Designing a minibinder against a STAS domain-containing protein

The target is a STAS domain-containing protein from an Armatimonadota bacterium.

Target sequence: MMPNDDAFTTWISTLDDAPVAIVYLCGELDTAGVTLLLADLKEVINGNRSILFDAHLLSYIDATGLSALSSVQKALKDTGRGACIVGAHGLLERILVLSGAEGVFKRYETADEAIAEVGNPGW

Starting binder sequence: SEYSAKLLAFFKELGLDDEDIEAIIEASGESPEGIDEFIEELSDKYSKDKIMLELQKRFPRAFKLIVKRLNQ

Co-folded model of the target and the binder:
């Protein structure tokens, strides 16, 4: 696939009032997208914040993309943090169901719902 | 094509110039006036990070184009 409007891009936002980084996933999270994502996430993974993956604008994801998200979640869990998904729909929702990974990620409809729970002891 | 000072400041804080603003809003196909009023209203109360979160909810096409431009 040559460069197009759905090429993967991401943006990381850190909130002052919660120990969360919001990682916006936009476009197509395939092998090339995973390379870009993991490079951008290096500092967040090495930090002390949990991750909220915002998938509202994610248009495509394959098994490589899902594996990358799972690897990040595991890395955070190993340090007492978590990763959740907000706005899962389309192919992401389908691949989570088909892979049996519905329970791997806590899922929310909105970032506000996720943020409200990040401070709980069991998050 | 006359935008509020607060909209211009928001984009400048993101590192985007006037040409970027014009291109993003036009390509989004979303209301320039709506985007301007929305950002102006939020700028009195919120950081750029919160404004982006709210912008994604209300003006998702503009939000996506902003993110793409920031990563070029």
């Amino acid at each position: 696939m040559m460069p197009n409007d759905d090429a993967f891009t991401t943006w990381i936002s850190t909130l002052d009032d919660a120990p969360v980084a919001i990682v916006y996933l936009c476009g197509e999270l395939d092998t090339a997208g995973v390379t870009l994502l993991l490079a951008d996430l290096k500092e967040v993974i090495n930090g002390n914040r949990s991750i909220l993956f915002d998938a509202h604008l994610l248009s495509y994801i394959d098994a490589t993309g899902l594996s990358a998200l799972s690897s990040v979640q595991k890395a955070l869990k190993d340090t007492g943090r978590g990763a959740c998904i907000v706005g899962a729909h389309g192919l992401l929702e389908r691949i989570l169901v088909l892979s049996g990974a519905e329970g791997v990620f806590k899922r929310y409809e909105t970032a506000d719902e996720a943020i409200a729970e990040v401070g709980n002891p069991g998050w | 094509s006359e935008y509020s000072a607060k909209l211009l400041a928001f984009f400048k804080e993101l590192g985007l110039d006037d040409e970027d603003i014009e291109a993003i809003i036009e390509a989004s196909g979303e209301s320039p006036e709506g985007i301007d009023e929305f950002i102006e209203e939020l700028s009195d109360k919120y950081s750029k990070d919160k404004i982006m979160l709210e912008l994604q909810k209300r003006f998702p096409r503009a939000f996506k184009l902003i993110v793409k431009r920031l990563n070029q």

Every structure and outcome here is a computational prediction, with nothing measured.

1. The first variant combines the binder mutations E2K and Q56H, and it far outperforms the starting design in silico. Position 2, in a loop, has no steady target contact before or after. On helix 4, the new histidine keeps glutamine's packing against target Y24 and hydrogen bond to target D54, and also reaches the target's own H56 and L57. A flat, polar ring plausibly suits this mixed patch, although the mutations are not tested separately. Meanwhile, binder D49 shifts its hydrogen bond from target S13 to the T14 backbone. Both mutations enter the running best.

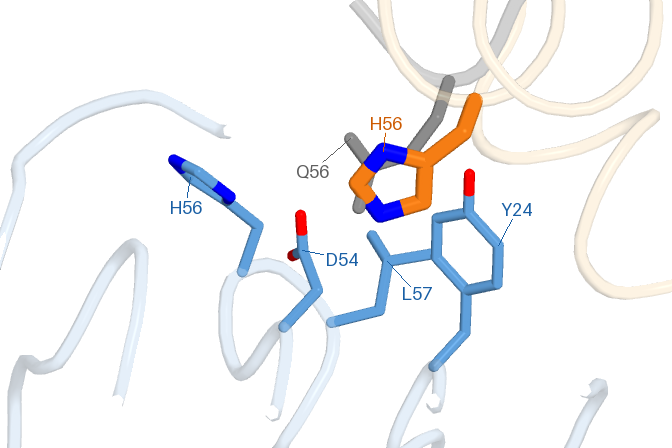
Q56H beside target Y24, D54, H56 and L57, with the old side chain gray, the new one orange and target residues blue. Throughout, dashed lines are the polar contacts of just the one model drawn; the text counts only contacts that most of the models share.

2. L53M, on helix 4, outperforms the running best and is kept. Leucine only grazes target I22 and Y24, whereas methionine settles against I22, perhaps because its longer, flexible chain reaches this hydrophobic strand residue more easily. Binder D49 also gains a backbone hydrogen bond to target S13, and binder F63 meets target W11.

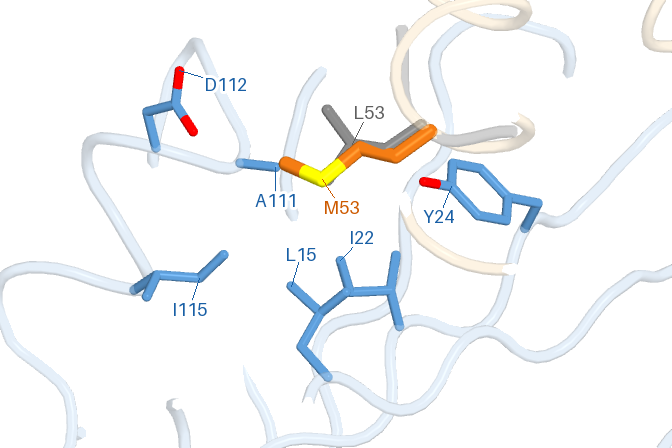
L53M with target L15, I22, Y24, A111, D112 and I115.

3. With V67G, on helix 5, the design underperforms, so valine stays. Valine lies across target T9, T10 and W11, while glycine just brushes T9, and binder N71 loses its hydrogen bond to the target T10 backbone. Removing the side chain probably leaves a gap and may loosen the helix.

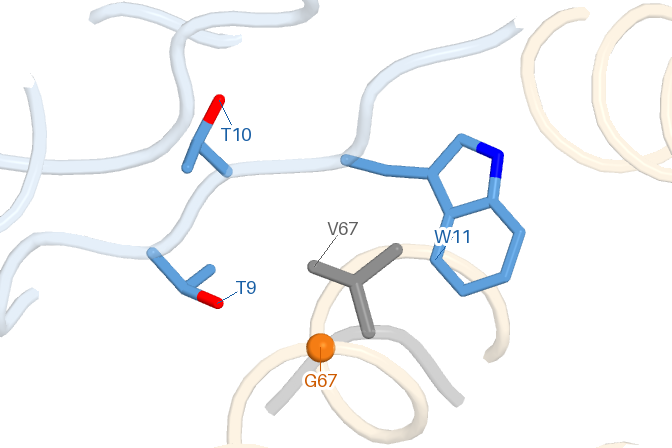
V67G with target T9, T10 and W11.

4. F63A underperforms by a wide margin and is dropped. From helix 5, phenylalanine contacts target W11, Y24 and L57. With alanine, the binder cannot be placed reliably on the target, which suggests that the large ring anchors it among these aromatic and aliphatic side chains.

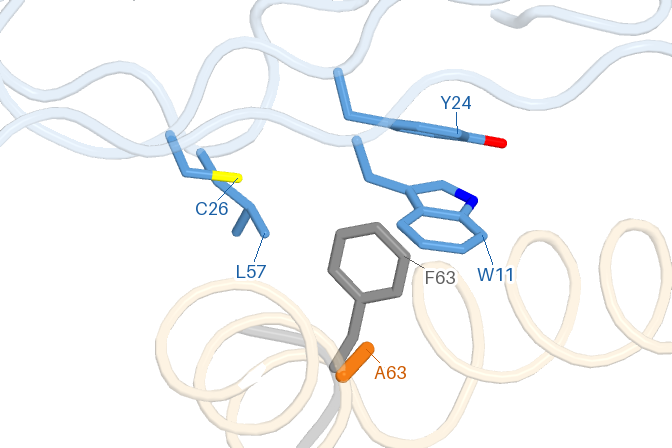
F63A laid onto the earlier design's pose, with target W11, Y24, C26 and L57.

5. Together, D49S and K50Q on helix 4 greatly underperform in silico, and neither is kept. Aspartate hydrogen bonds to target S13 and T14, while the lysine has no steady partner in the running best. The variant yields no dependable binding arrangement. Losing aspartate's hold on the strand seems the likelier cause, but this pair cannot establish that.

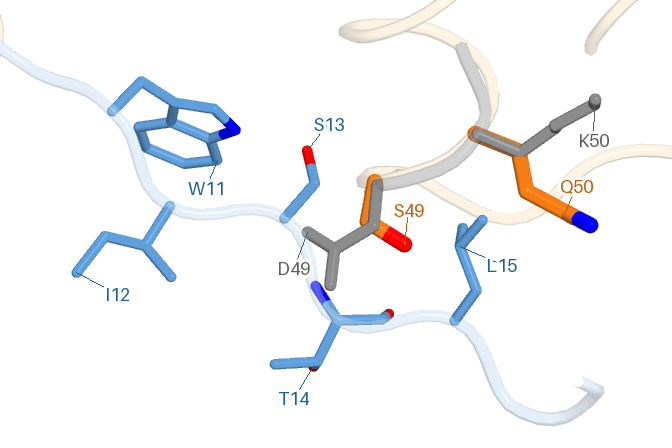
D49S and K50Q laid onto the earlier design's pose, with target W11 through L15.

6. K50R performs about level with the running best, which keeps its lysine. Arginine forms a salt bridge to target D112 where lysine has no lasting contact, but binder F63 loses touch with target W11. The changes may offset each other, or the charge pair may add little in competition with water.

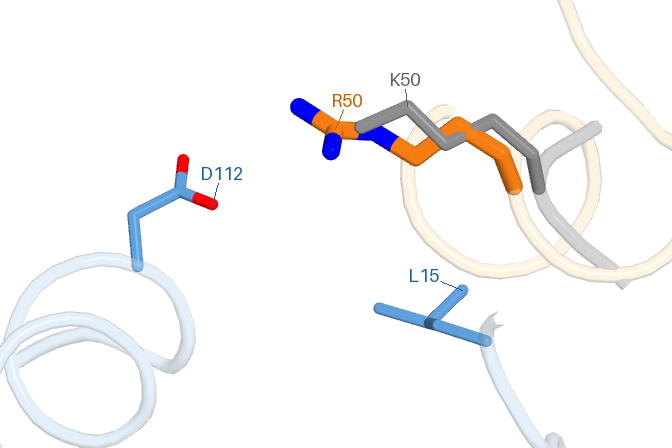
K50R with target L15 and D112.

7. L70V, on helix 5, outperforms the running best in silico and is carried forward. Leucine rests against target W11, but the smaller valine hardly reaches it, and binder K48 now packs there. Trimming the side chain may let its neighbours fit around the tryptophan, though the contacts alone do not settle the reason.

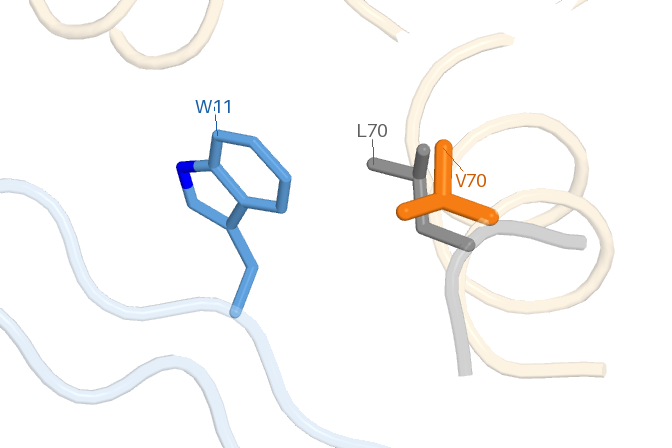
L70V with target W11.

8. V67S underperforms heavily and is discarded. Serine retains contact with target W11 but gives up valine's packing against target T9 and T10. New contacts elsewhere, including binder P60 against target L57, do not compensate. As with glycine, the likely problem is too little nonpolar bulk over this strand.

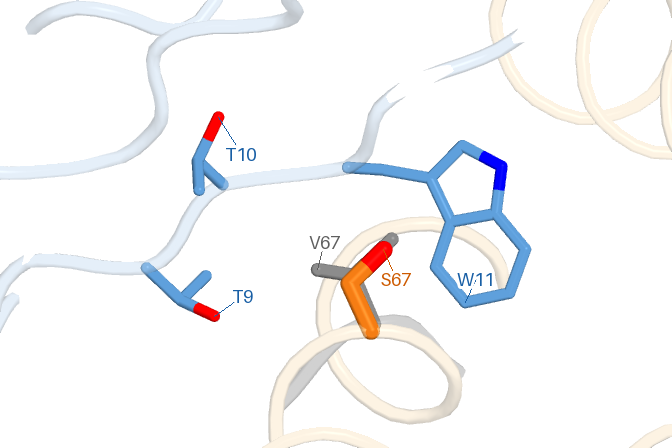
V67S with target T9, T10 and W11.

9. The variant carrying L8K and K64E underperforms, leaving the running best unchanged. On helix 5, K64 forms a salt bridge with target D6 and leans on target C26, whereas glutamate contacts target L57 instead. Position 8, on helix 1, has no steady target contact in either form. An acid near target D6 could be unfavorable, or a charge at position 8 could disturb the binder's own fold.

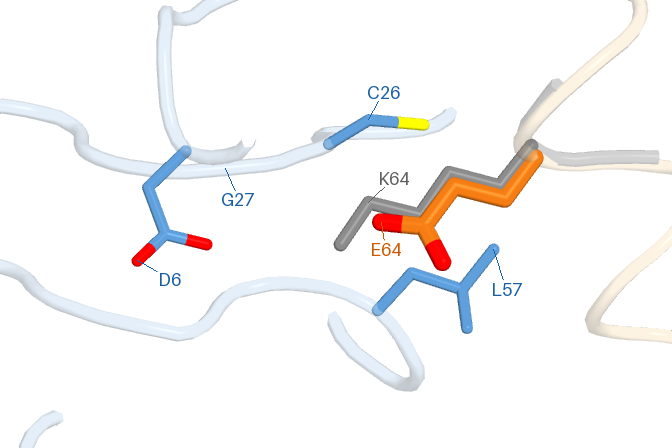
K64E with target D6, C26, G27 and L57.

10. Pairing M53L with H56L gives a variant that far underperforms, and both are rejected. Position 53 trades target L15 and I22 for A111. Leucine at 56 still meets target Y24 and L57, but loses target H56 and cannot hydrogen bond to target D54. Binder D49's bonds to the strand also rearrange. Undoing the helpful methionine probably contributes, so the loss cannot be assigned to position 56 alone.

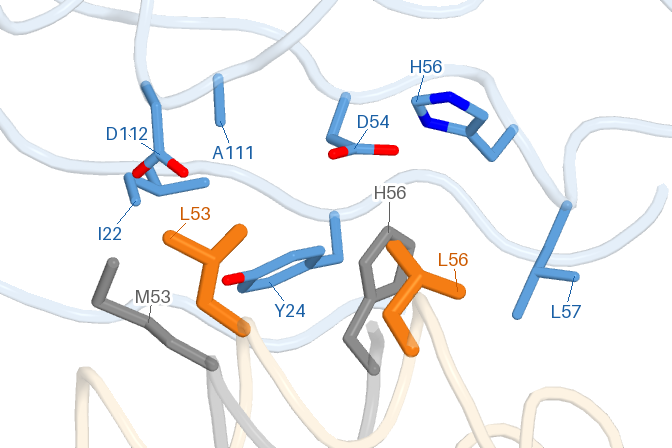
M53L and H56L with target I22, Y24, D54, H56, L57 and A111.

11. K68E makes little difference in silico and is not adopted. This helix 5 lysine hydrogen bonds to the target D5 backbone and touches target T9. Glutamate gives up those contacts and sits near the like charge of target D6. The contacts do not explain this tolerance, though the target loop may be flexible enough to adjust.

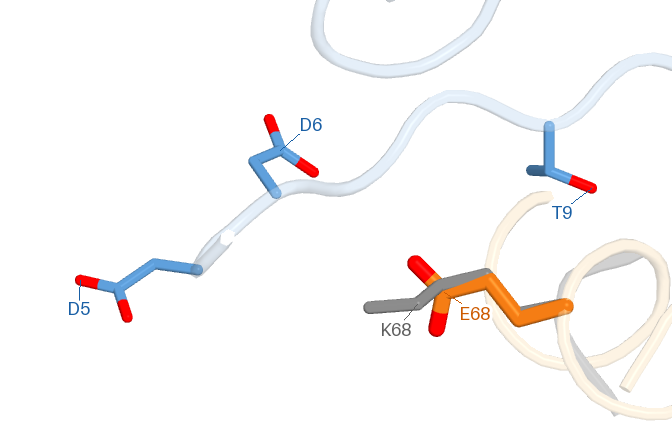
K68E with target D5, D6 and T9.

12. On its own, D49A underperforms severely, so aspartate remains. Alanine has no polar side chain to sustain the hydrogen bond network at target S13 and T14, and no trustworthy placement of the binder emerges. This isolates position 49 as important and supports the suspicion about D49S in variant 5.

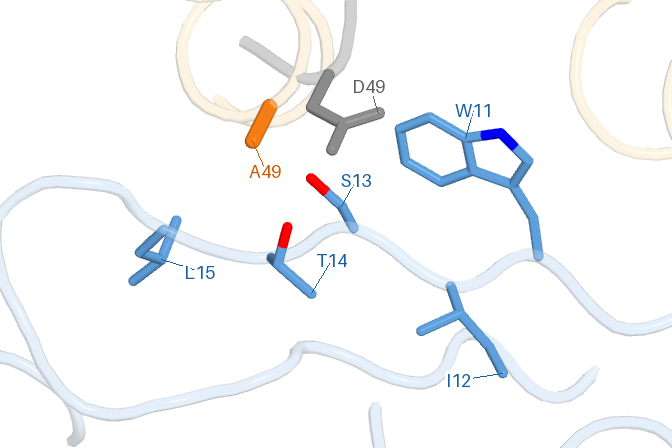
D49A laid onto the earlier design's pose, with target W11 through L15.

13. K64L roughly matches the running best, which stands. Leucine preserves the packing against target C26 while losing the salt bridge to target D6, so that bridge appears dispensable. The contact between binder K48 and target W11 also disappears, which cautions against crediting it for the gain in variant 7.

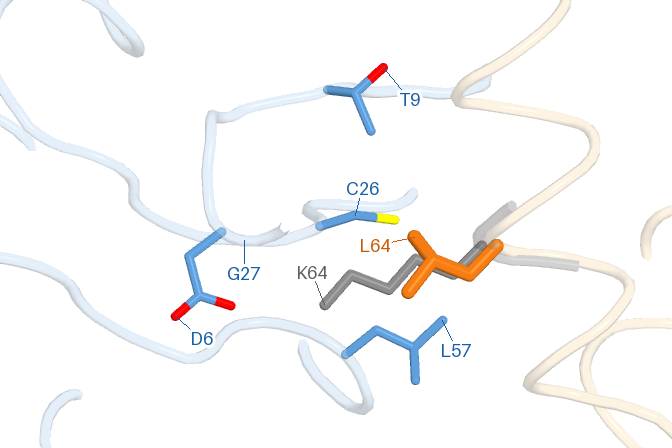
K64L with target D6, T9, C26, G27 and L57.

14. M52W with V67T underperforms by a large margin, and the pair is set aside. On helix 4, tryptophan contacts target W11, as methionine does. Threonine resembles valine in shape but, like serine, keeps target W11 while losing T9 and T10. Binder D49 also leaves target S13 and approaches the acidic target D16. Polarity at 67 would fit the serine result, but crowding at 52 could also be responsible.

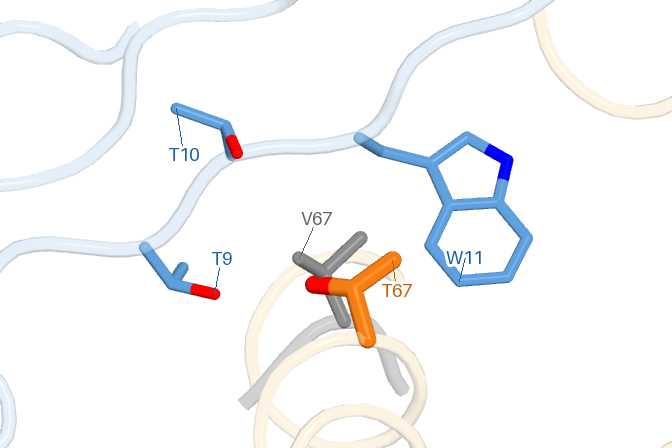
V67T with target T9, T10 and W11.

15. L14F, on helix 1, underperforms in silico and is not retained. Both side chains lie against target W11, so the ring gains no new partner, and binder K48 loses its contact there. The space around this tryptophan may be too tight for extra bulk.

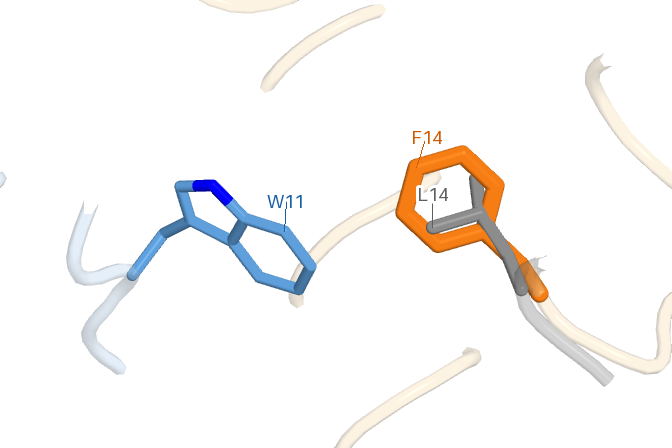
L14F with target W11.

16. K64Y comes out about even with the running best, and lysine stays. Tyrosine keeps the contact with target C26, adds target L57, and exchanges the salt bridge to target D6 for a hydrogen bond to the D5 backbone. Binder K68 also pairs with target D5. Since lysine, leucine and tyrosine fare alike, position 64 seems fairly permissive.

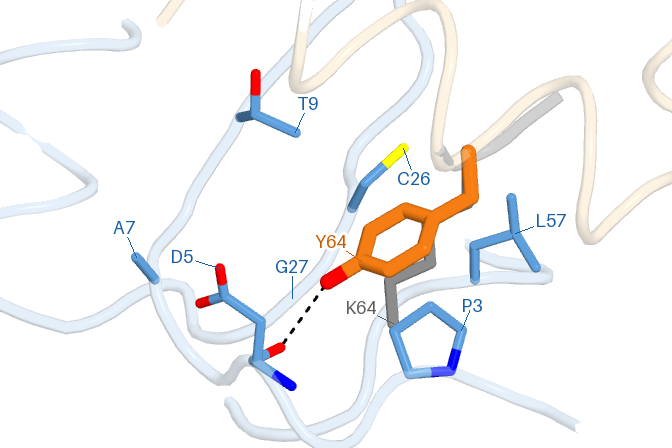
K64Y with target D5, C26, G27 and L57.

The overall best design is variant 7, which carries E2K, L53M, Q56H and L70V. It far outperforms the starting design in silico, and its interface is predicted with confidence.

Final binder sequence: SKYSAKLLAFFKELGLDDEDIEAIIEASGESPEGIDEFIEELSDKYSKDKIMMELHKRFPRAFKLIVKRVNQ

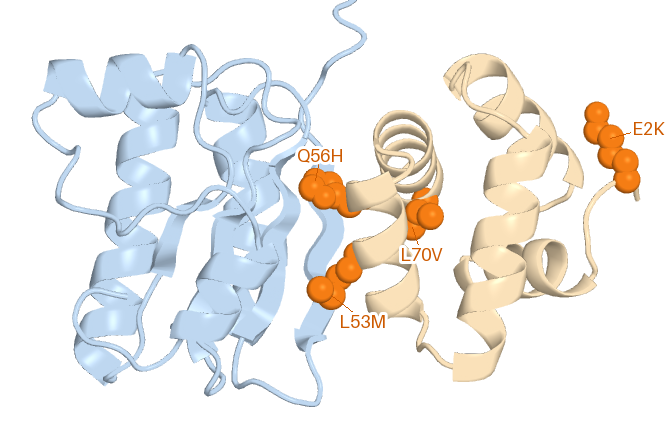
The final complex, with the target pale blue, the binder pale orange and side chains that differ from the start as orange spheres.

The predictions favor a binder whose helices 4 and 5 combine hydrophobic packing with well-placed hydrogen bonds. Single mutations give the clearest support for aspartate at 49 against target S13 and T14, a large ring such as phenylalanine at 63 among target W11, Y24 and L57, and nonpolar valine at 67 across target T9 to W11. Methionine is preferred to leucine at 53, beside target L15 and I22, and valine to leucine at 70. Histidine at 56, which packs while hydrogen bonding to target D54, also looks favorable, although that evidence comes only from paired mutations.

The predictions disfavor stripping the side chains from binder positions 49, 63 or 67, putting a small polar residue at 67, and enlarging position 14 beside target W11. Tryptophan at 52, glutamate at 64 and lysine at 8 are suspect, but none is tested alone. Adding a salt bridge from position 50, removing the one from 64 with a neutral residue, or reversing the charge at 68 has little effect on predicted binding.